The starting design is a 121-residue nanobody directed against a single-strand binding protein family protein from Sharpea. It sits with CDR2 against the target's strands, CDR3 along neighbouring loops and a helix, and CDR1 beside an acidic loop.

Target sequence: MSSFVFIEGEVATMPDFEVLHSIHDDALMHIRVRRPFDDVPGRREYDLIPVTMWNGIGCEIRDRFEIGDRIKITGRLLNIEKQPLYEHYHVMIVRAHEYEKLE

Starting nanobody sequence: QVQLQESGGGLEQPGGSLRLSCATSGVPSDTFRMGWYRQAPGKQRELVATFIVDGLTIYADFVEGRFTISRDNAKNTVYLQMNGLRPEDTAVYYCHAKNVTTKRRGENDYWGQGTQVTVSS

Structure prediction before any mutation:
């Protein structure tokens, strides 16, 4: 059983290879996704979505993308907290399996 | 200009507490991740805790819930509250900032001078 995540947005940060070293040889980046129909004045109009991937995929993205480039990610949800969910607020992040550079 | 200045280190007993401070400038939160590393003698510098750009905090496994990273944006200061100190926490603690919106190596990491934390048995 698995989850499926599809994200389309803009590269907000470059892959960072040092933050998640304790989990695997993983990179972390962020994709900016504009919120549709945001009716609340003064609220942030976008989400910063954390996305992890193998260092190899991270290197490809670093080499092929610039900040602001449009990107599509296909992947699954991943929990990075090591403590029980109820006792500690944890963050669900996206684990990328595939990416595509968009025009 | 990025500037980082640590303070708050010192000598403490096992089980004790210290609060480290890092006065910052030139580190916008949407551009930099900010945090703390430490380096014990003869060991490589290692991540302790960091804020990343989406507001997530990440702690090294050895922290085991004993340390808490926080910030006061009005004072441009990042803190590390260290509780339950152990002799193995003895190290120089460095404030660190990394620009996560650039590919340029060697010009995207910034370090303070370090503050010594010593936990005697």
């Amino acid at each position: 059983m698995s989850s499926f995540v599809f994200i389309e947005g803009e590269v907000a940060t470059m892959p960072d290879f040092e933050v998640l070293h304790s989990i695997h040889d993983d990179a972390l980046m962020h994709i900016r996704v504009r919120r549709p129909f945001d009716d609340v004045p003064g609220r942030r109009e976008y989400d910063l979505i954390p996305v992890t991937m193998w260092n190899g995929i991270g290197c490809e993205i670093r080499d092929r993308f610039e900040i602001g480039d449009r990107i599509k990610i296909t992947g699954r949800l991943l929990n990075i907290e090591k403590q029980p969910l109820y006792e500690h607020y944890h963050v669900m992040i996206v684990r990328a399996h595939e990416y595509e550079k968009l025009e | 200009q990025v500037q980082l200045q640590e303070s708050g280190g010192g000598l403490e007993q096992p089980g004790g507490s210290l609060r480290l401070s890092c006065a910052t400038s030139g580190v916008p939160s949407d551009t930099f991740r900010m945090g703390w590393y430490r380096q014990a003698p003869g060991k490589q510098r290692e991540l302790v805790a960091t804020f990343i750009v989406d507001g997530l905090t990440i702690y090294a496994d050895f922290v085991e819930g004993r340390f808490t990273i926080s910030r006061d944006n009005a004072k441009n200061t990042v803190y590390l509250q260290m509780n339950g100190l152990r002799p193995e926490d003895t190290a120089v603690y460095y404030c660190h900032a990394k620009n996560v919106t650039t590919k340029r190596r060697g010009e995207n990491d910034y370090w303070g001078q370090g503050t010594q934390v010593t936990v005697s048995s």

All structures and binding changes described here are computed predictions, not experimental observations. Residues are numbered sequentially along each chain, without an antibody numbering scheme.

In CDR1, R33 forms salt bridges with target D16 and E18. In CDR2, I52 rests on target L28, V53 and D54 meet target H30, L56 lies against target I80 and V91, and I58 touches target V19. In CDR3, V100 pairs its backbone with that of target M14, T101 touches target I67, and K98 and K103 form salt bridges with target E18 and E66, respectively. Each new design is made from the best so far, called the parent, and compared with it.

The first design is V100I+T101A. In the parent, V100 rests on target T13 beside its backbone hydrogen bond to M14, and T101 contacts target I67. With both substitutions in place, the binder is predicted to underperform the parent by a wide margin. It has no reliable pose, so contacts cannot explain the loss or assign it to either substitution.

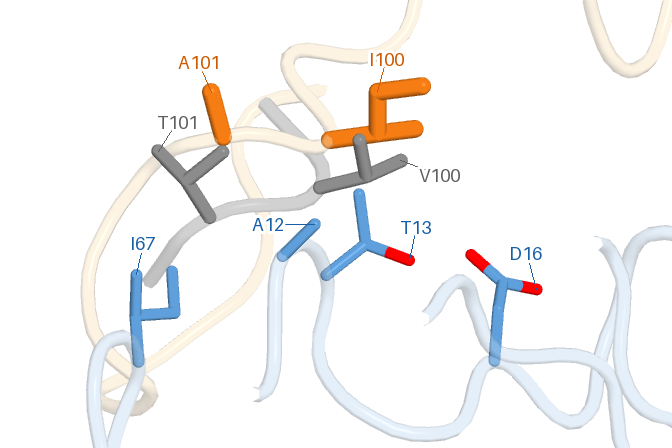
V100I+T101A near target A12, T13, D16 and I67, with old side chains in gray, new ones in orange and target residues in blue. Only one of the repeated predictions is pictured each time, with dashes for its possible hydrogen bonds; the text counts only contacts that most of the models share.

V53P+D54F changes two residues that lie against target H30, with D54 also hydrogen bonding to it. Predicted affinity decreases relative to the parent. P53 makes a backbone hydrogen bond to H30, and F54 leans on target H30 and L48. Losing the polar side chain at 54 may be the cost, although proline could also strain the loop.

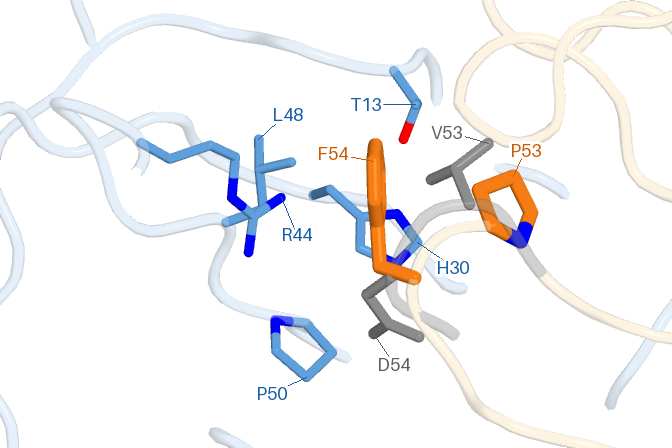
V53P+D54F with target T13, H30, L48 and P50.

V53D puts a carboxylate in place of the valine touching target H30. The prediction places this design below the parent. No dependable pose emerges, but a plausible reason is that a charged group must shed water to occupy a site suited to a nonpolar one.

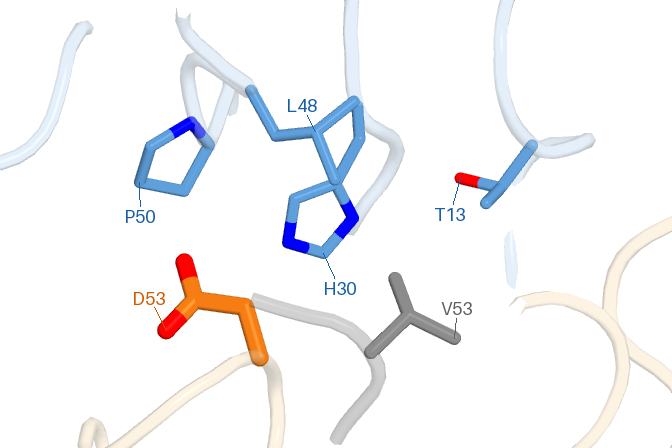
V53D with target T13, H30, L48 and P50.

L56M replaces the CDR2 leucine lying against target I80 and V91. With methionine in place, the binder is predicted to outbind the parent, and L56M is carried forward. M56 touches V91 and gains no new partner, so the contacts leave the improvement unexplained. An unbranched, flexible chain may simply settle more easily on this hydrophobic surface.

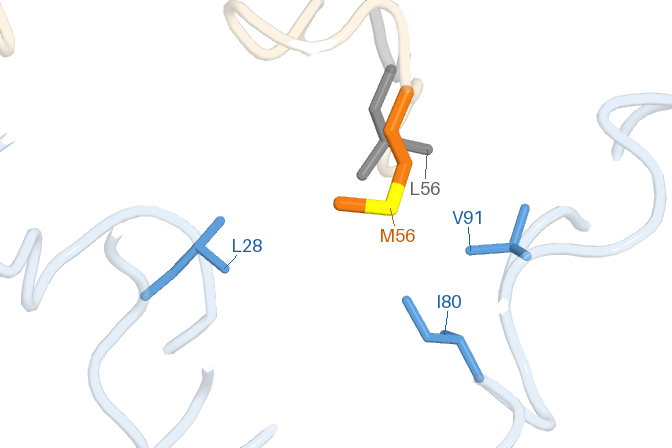
L56M with target L28, I80 and V91.

T50H enlarges a CDR2 residue that only grazes target V19. Computed affinity, with the parent as reference, falls sharply. The binder cannot be placed with confidence, which suggests, without showing why, that the ring is poorly accommodated among its present neighbours.

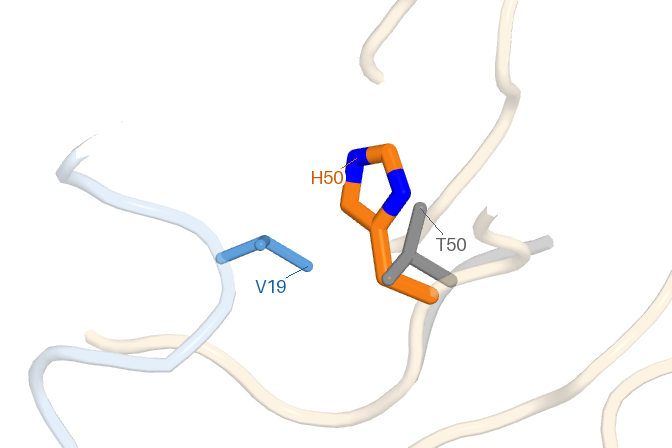
T50H laid onto the parent's pose, with target V19.

T57Y introduces an aromatic ring where threonine brushes target Q83. The calculation puts this design far below the parent, with no trustworthy pose. Tyrosine may be too bulky for this part of CDR2, though there are no contacts to confirm it.

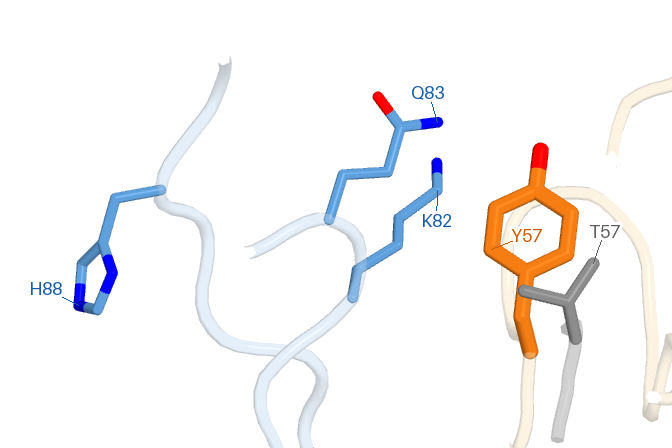
T57Y with target K82, Q83 and H88.

T102R adds a positive charge at a CDR3 position that scarcely reaches target M14. With arginine in place, the binder is expected to roughly match the parent, which is retained. R102 is just as peripheral, probably explaining the indifference. Binder K98 gains a salt bridge to target D16 without evident benefit.

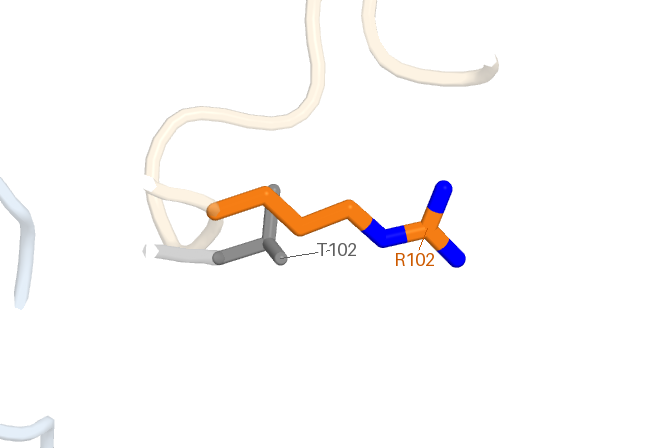
Close-up of T102R on the binder.

I58F alters a residue that rests on target V19 and Q83 in the current parent. Modelled affinity drops steeply, and no convincing pose is found. Since both side chains are hydrophobic, the likelier difficulty is the size and flat shape of the ring.

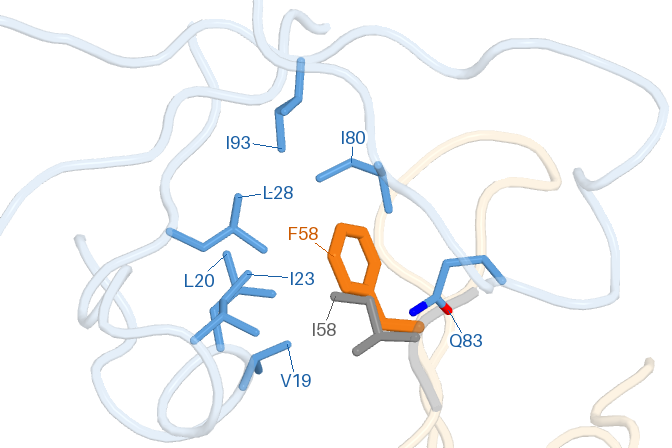
I58F with target V19, L20, L28, I80 and Q83.

D54S+R105K changes the aspartate hydrogen bonded to target H30 and a CDR3 arginine close to the like-charged target R62. The prediction places the pair above the parent, and both substitutions join L56M. S54 keeps the hydrogen bond, K105 has no persistent contact, and binder I52 and V53 gain contacts with target H30 and T13, respectively. A smaller residue at 54 may let CDR2 sit closer, or reduced repulsion at 105 may help; the two effects cannot be separated.

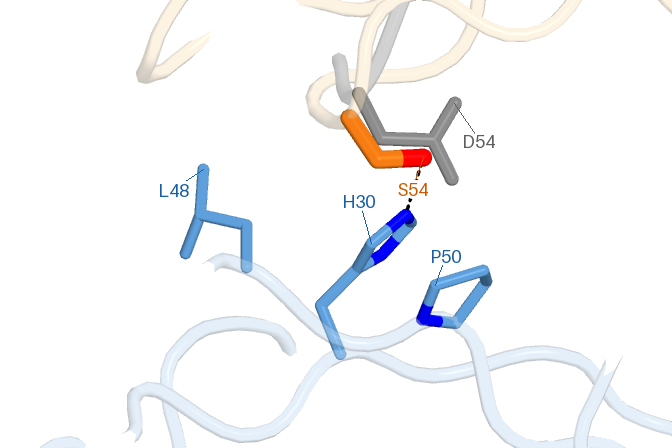
D54S with target H30, L48 and P50.

S54Y replaces that serine, which hydrogen bonds to target H30. With tyrosine in place, the binder is predicted to fall far short of the parent. Y54 lies against target H30 and L48, but the hydrogen bond is gone. Binder I52 trades target H30 for V19, while V53 loses target T13 and I58 loses target V19. The ring appears to make its own contacts at the expense of the surrounding loop.

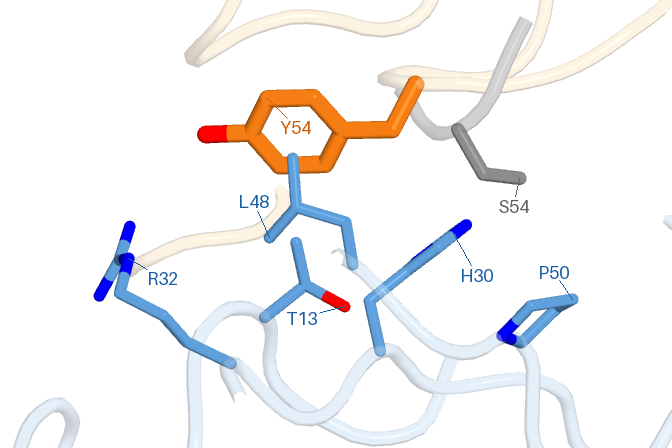
S54Y with target T13, H30, R32, L48 and P50.

V100W enlarges the CDR3 valine that touches target T13 and pairs with the backbone of M14. Predicted affinity decreases greatly from that of the parent. W100 keeps the backbone bond and spreads over target T13, D16, L28 and H30, but binder Y59 loses a backbone hydrogen bond to target Q83. Tryptophan may intrude on the surface that CDR2 uses, so a wider footprint need not mean a better fit.

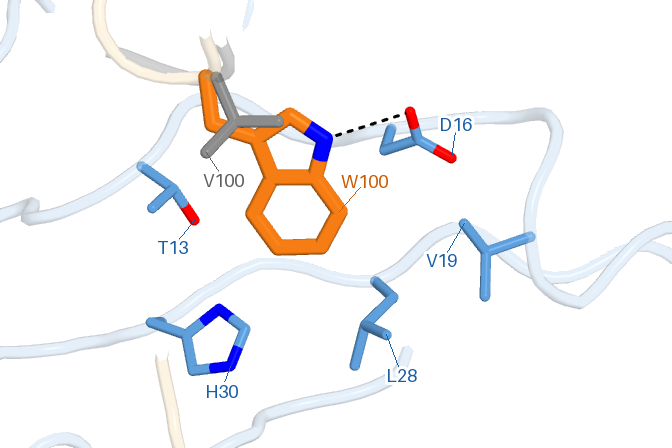
V100W with target T13, D16, V19, L28 and H30.

R33K+M56L changes the arginine that bridges target D16 and E18 and touches V19, along with the methionine now against target I80 and V91. The calculation ranks this design far below the parent. K33 reaches only D16, L56 contacts target P50 and V91, and binder V53 loses target T13. Lysine probably cannot span the acidic loop as arginine does, but the design also undoes a favorable substitution, so both may contribute.

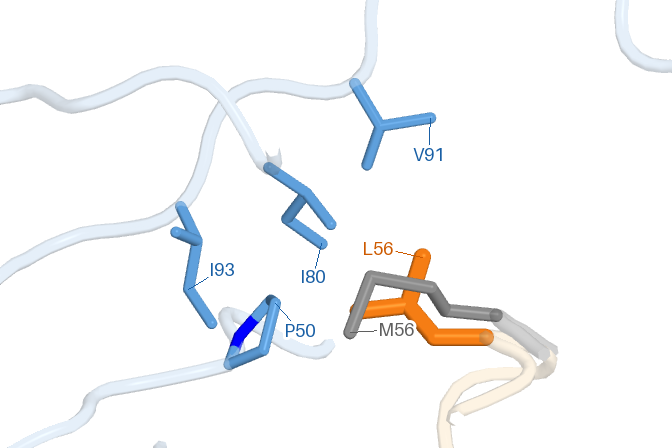
M56L with target P50, I80, V91 and I93.

V53I+M56L extends the valine on target T13 and H30 and replaces the methionine on target I80 and V91. With these in place, the binder is expected to underperform the parent. I53 adds a contact with target L48, whereas L56 keeps only V91. The loss fits the earlier preference for methionine at 56 and leaves the effect of isoleucine itself uncertain.

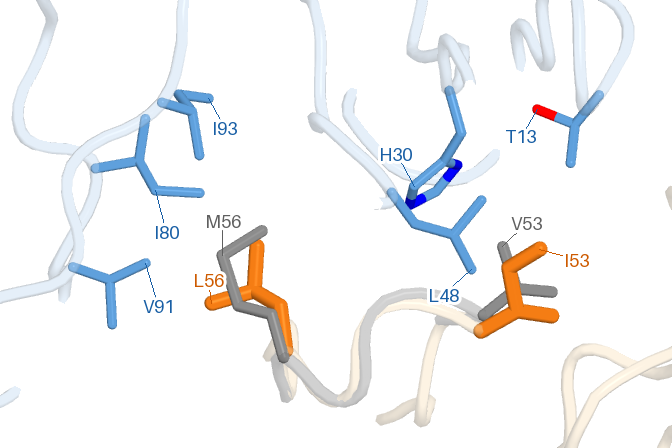
V53I+M56L with target T13, H30, L48, I80 and V91.

T57V+K98S alters two residues only lightly engaged in this parent, T57 with target Q83 and K98 with target D16 and E18. Computed affinity declines relative to the parent. V57 still skims Q83, and S98 makes no lasting contact. Removing a positive charge near the acidic loop may weaken a longer-range attraction, although valine could share the blame.

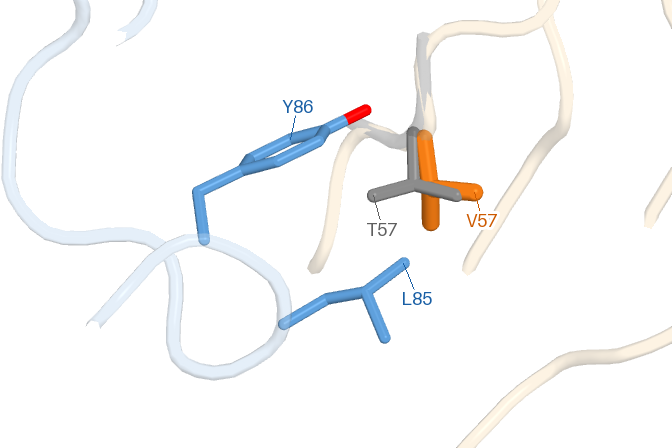
T57V with target L85 and Y86.

T50H+I52L changes the threonine that grazes target V19 and the isoleucine resting on target L28 and H30. The prediction puts this design above the parent, and both substitutions are carried forward. H50 now sits against V19, and L52 keeps both partners. Binder S54 and M56 gain packing against target H30 and P50, respectively, while R33 loses its bridge to target E18 and I58 leaves V19. T50H alone fares very poorly in an earlier parent, so its effect seems to depend on context. Leucine's different branching may make room for the ring, but D54S+R105K has also arrived since then.

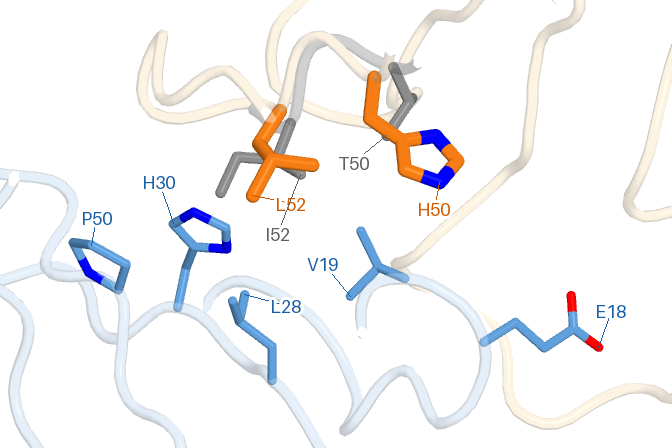
T50H+I52L with target E18, V19, L28, H30 and P50.

T101F+K103T changes two CDR3 residues. T101 touches target I67, while K103 lies along target M14 and R62, hydrogen bonds to the backbones of R62 and F65, and forms a salt bridge with E66. With the pair in place, the binder is predicted to be much weaker than the parent. The pose shifts: F101 meets target A12, T13 and L48, T103 retains only M14, and binder V100 loses its backbone bond. Losing the lysine's polar network probably loosens CDR3, and the phenylalanine may help displace it.

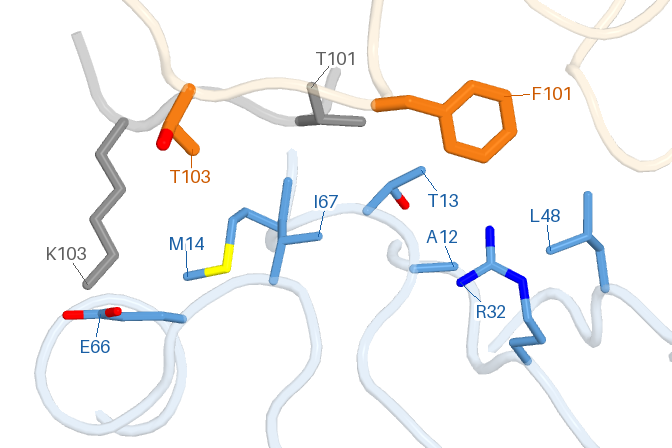
T101F+K103T with target A12, T13, M14, L48, E66 and I67.

S54F replaces a serine that now touches target H30 and L48 while hydrogen bonding to H30. Modelled affinity, with the parent as reference, decreases sharply. F54 keeps only L48, and binder L52 loses H30. Salt bridges gained from binder R33 to target E18 and from binder D61 to target K82 do not compensate. As with tyrosine, a large ring seems a poor replacement for a small hydrogen-bonding group.

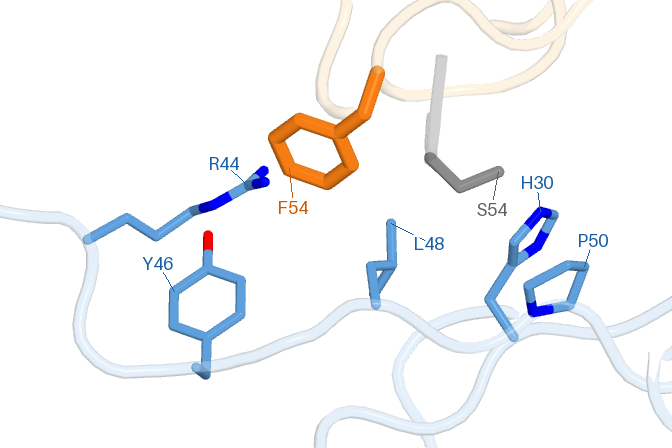
S54F with target H30, R44, Y46, L48 and P50.

V53G+S54N removes the side chain that contacts target T13 and H30 and enlarges its neighbour, which meets H30 and L48. The calculation places the design far below the parent, and its pose is uncertain. Glycine may sacrifice both packing and loop rigidity, but the effect of asparagine cannot be told apart from this.

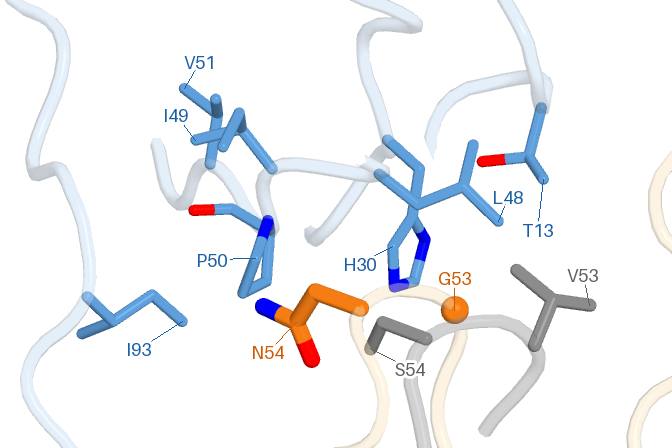
V53G+S54N laid onto the parent's pose, with target T13, H30, L48 and P50.

T101I makes the threonine against target I67 larger and nonpolar. With isoleucine in place, the binder is predicted to be about level with the parent, and the substitution is not kept. I101 holds I67 and adds target T13, suggesting that the hydroxyl is dispensable and that extra hydrophobic contact here brings little.

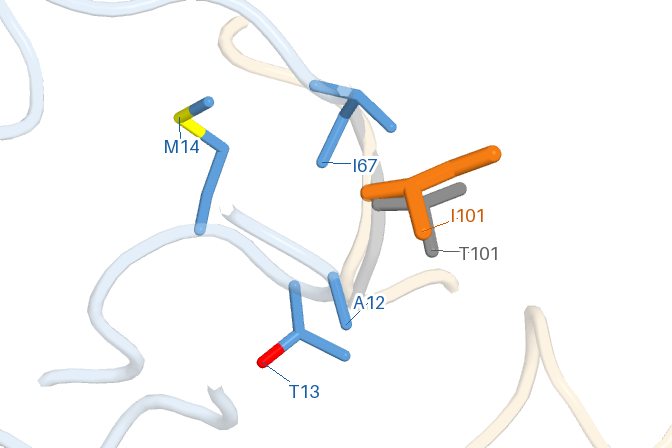
T101I with target A12, T13, M14 and I67.

The best design overall carries T50H+I52L+D54S+L56M+R105K. It is predicted to bind far better than the starting nanobody, and its interface is modelled with moderate confidence.

Final nanobody sequence: QVQLQESGGGLEQPGGSLRLSCATSGVPSDTFRMGWYRQAPGKQRELVAHFLVSGMTIYADFVEGRFTISRDNAKNTVYLQMNGLRPEDTAVYYCHAKNVTTKRKGENDYWGQGTQVTVSS

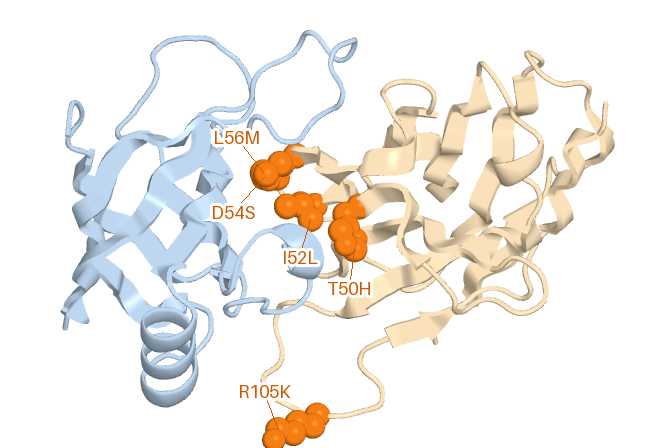
The final complex, with the target in pale blue, the binder in pale orange and side chains that differ from the start as orange spheres.

Against this target, the predictions favor a closely fitted CDR2. It works best with aliphatic residues at 52 and 53 over target L28, H30 and T13, a small hydrogen-bonding residue at 54 facing target H30, and methionine at 56 on the hydrophobic patch of target P50, I80 and I93. Histidine at 50, against target V19, is favored only in the background that includes leucine at 52.

Outside CDR2, the favored designs keep binder R33 and K98 opposite target D16 and E18, and a compact valine at 100 with its backbone bonded to target M14. They also keep lysine at 103 to reach target E66 and the backbones of R62 and F65. Binder position 101 accepts threonine or isoleucine, and 102 tolerates arginine.

The predictions disfavor large aromatic rings at binder positions 54, 57, 58 and 100, a negative charge at 53, and combinations that shorten or remove the basic side chains at 33, 98 or 103. They reward modest changes of shape that preserve the hydrogen bonds to target H30 and M14 and the packing around them.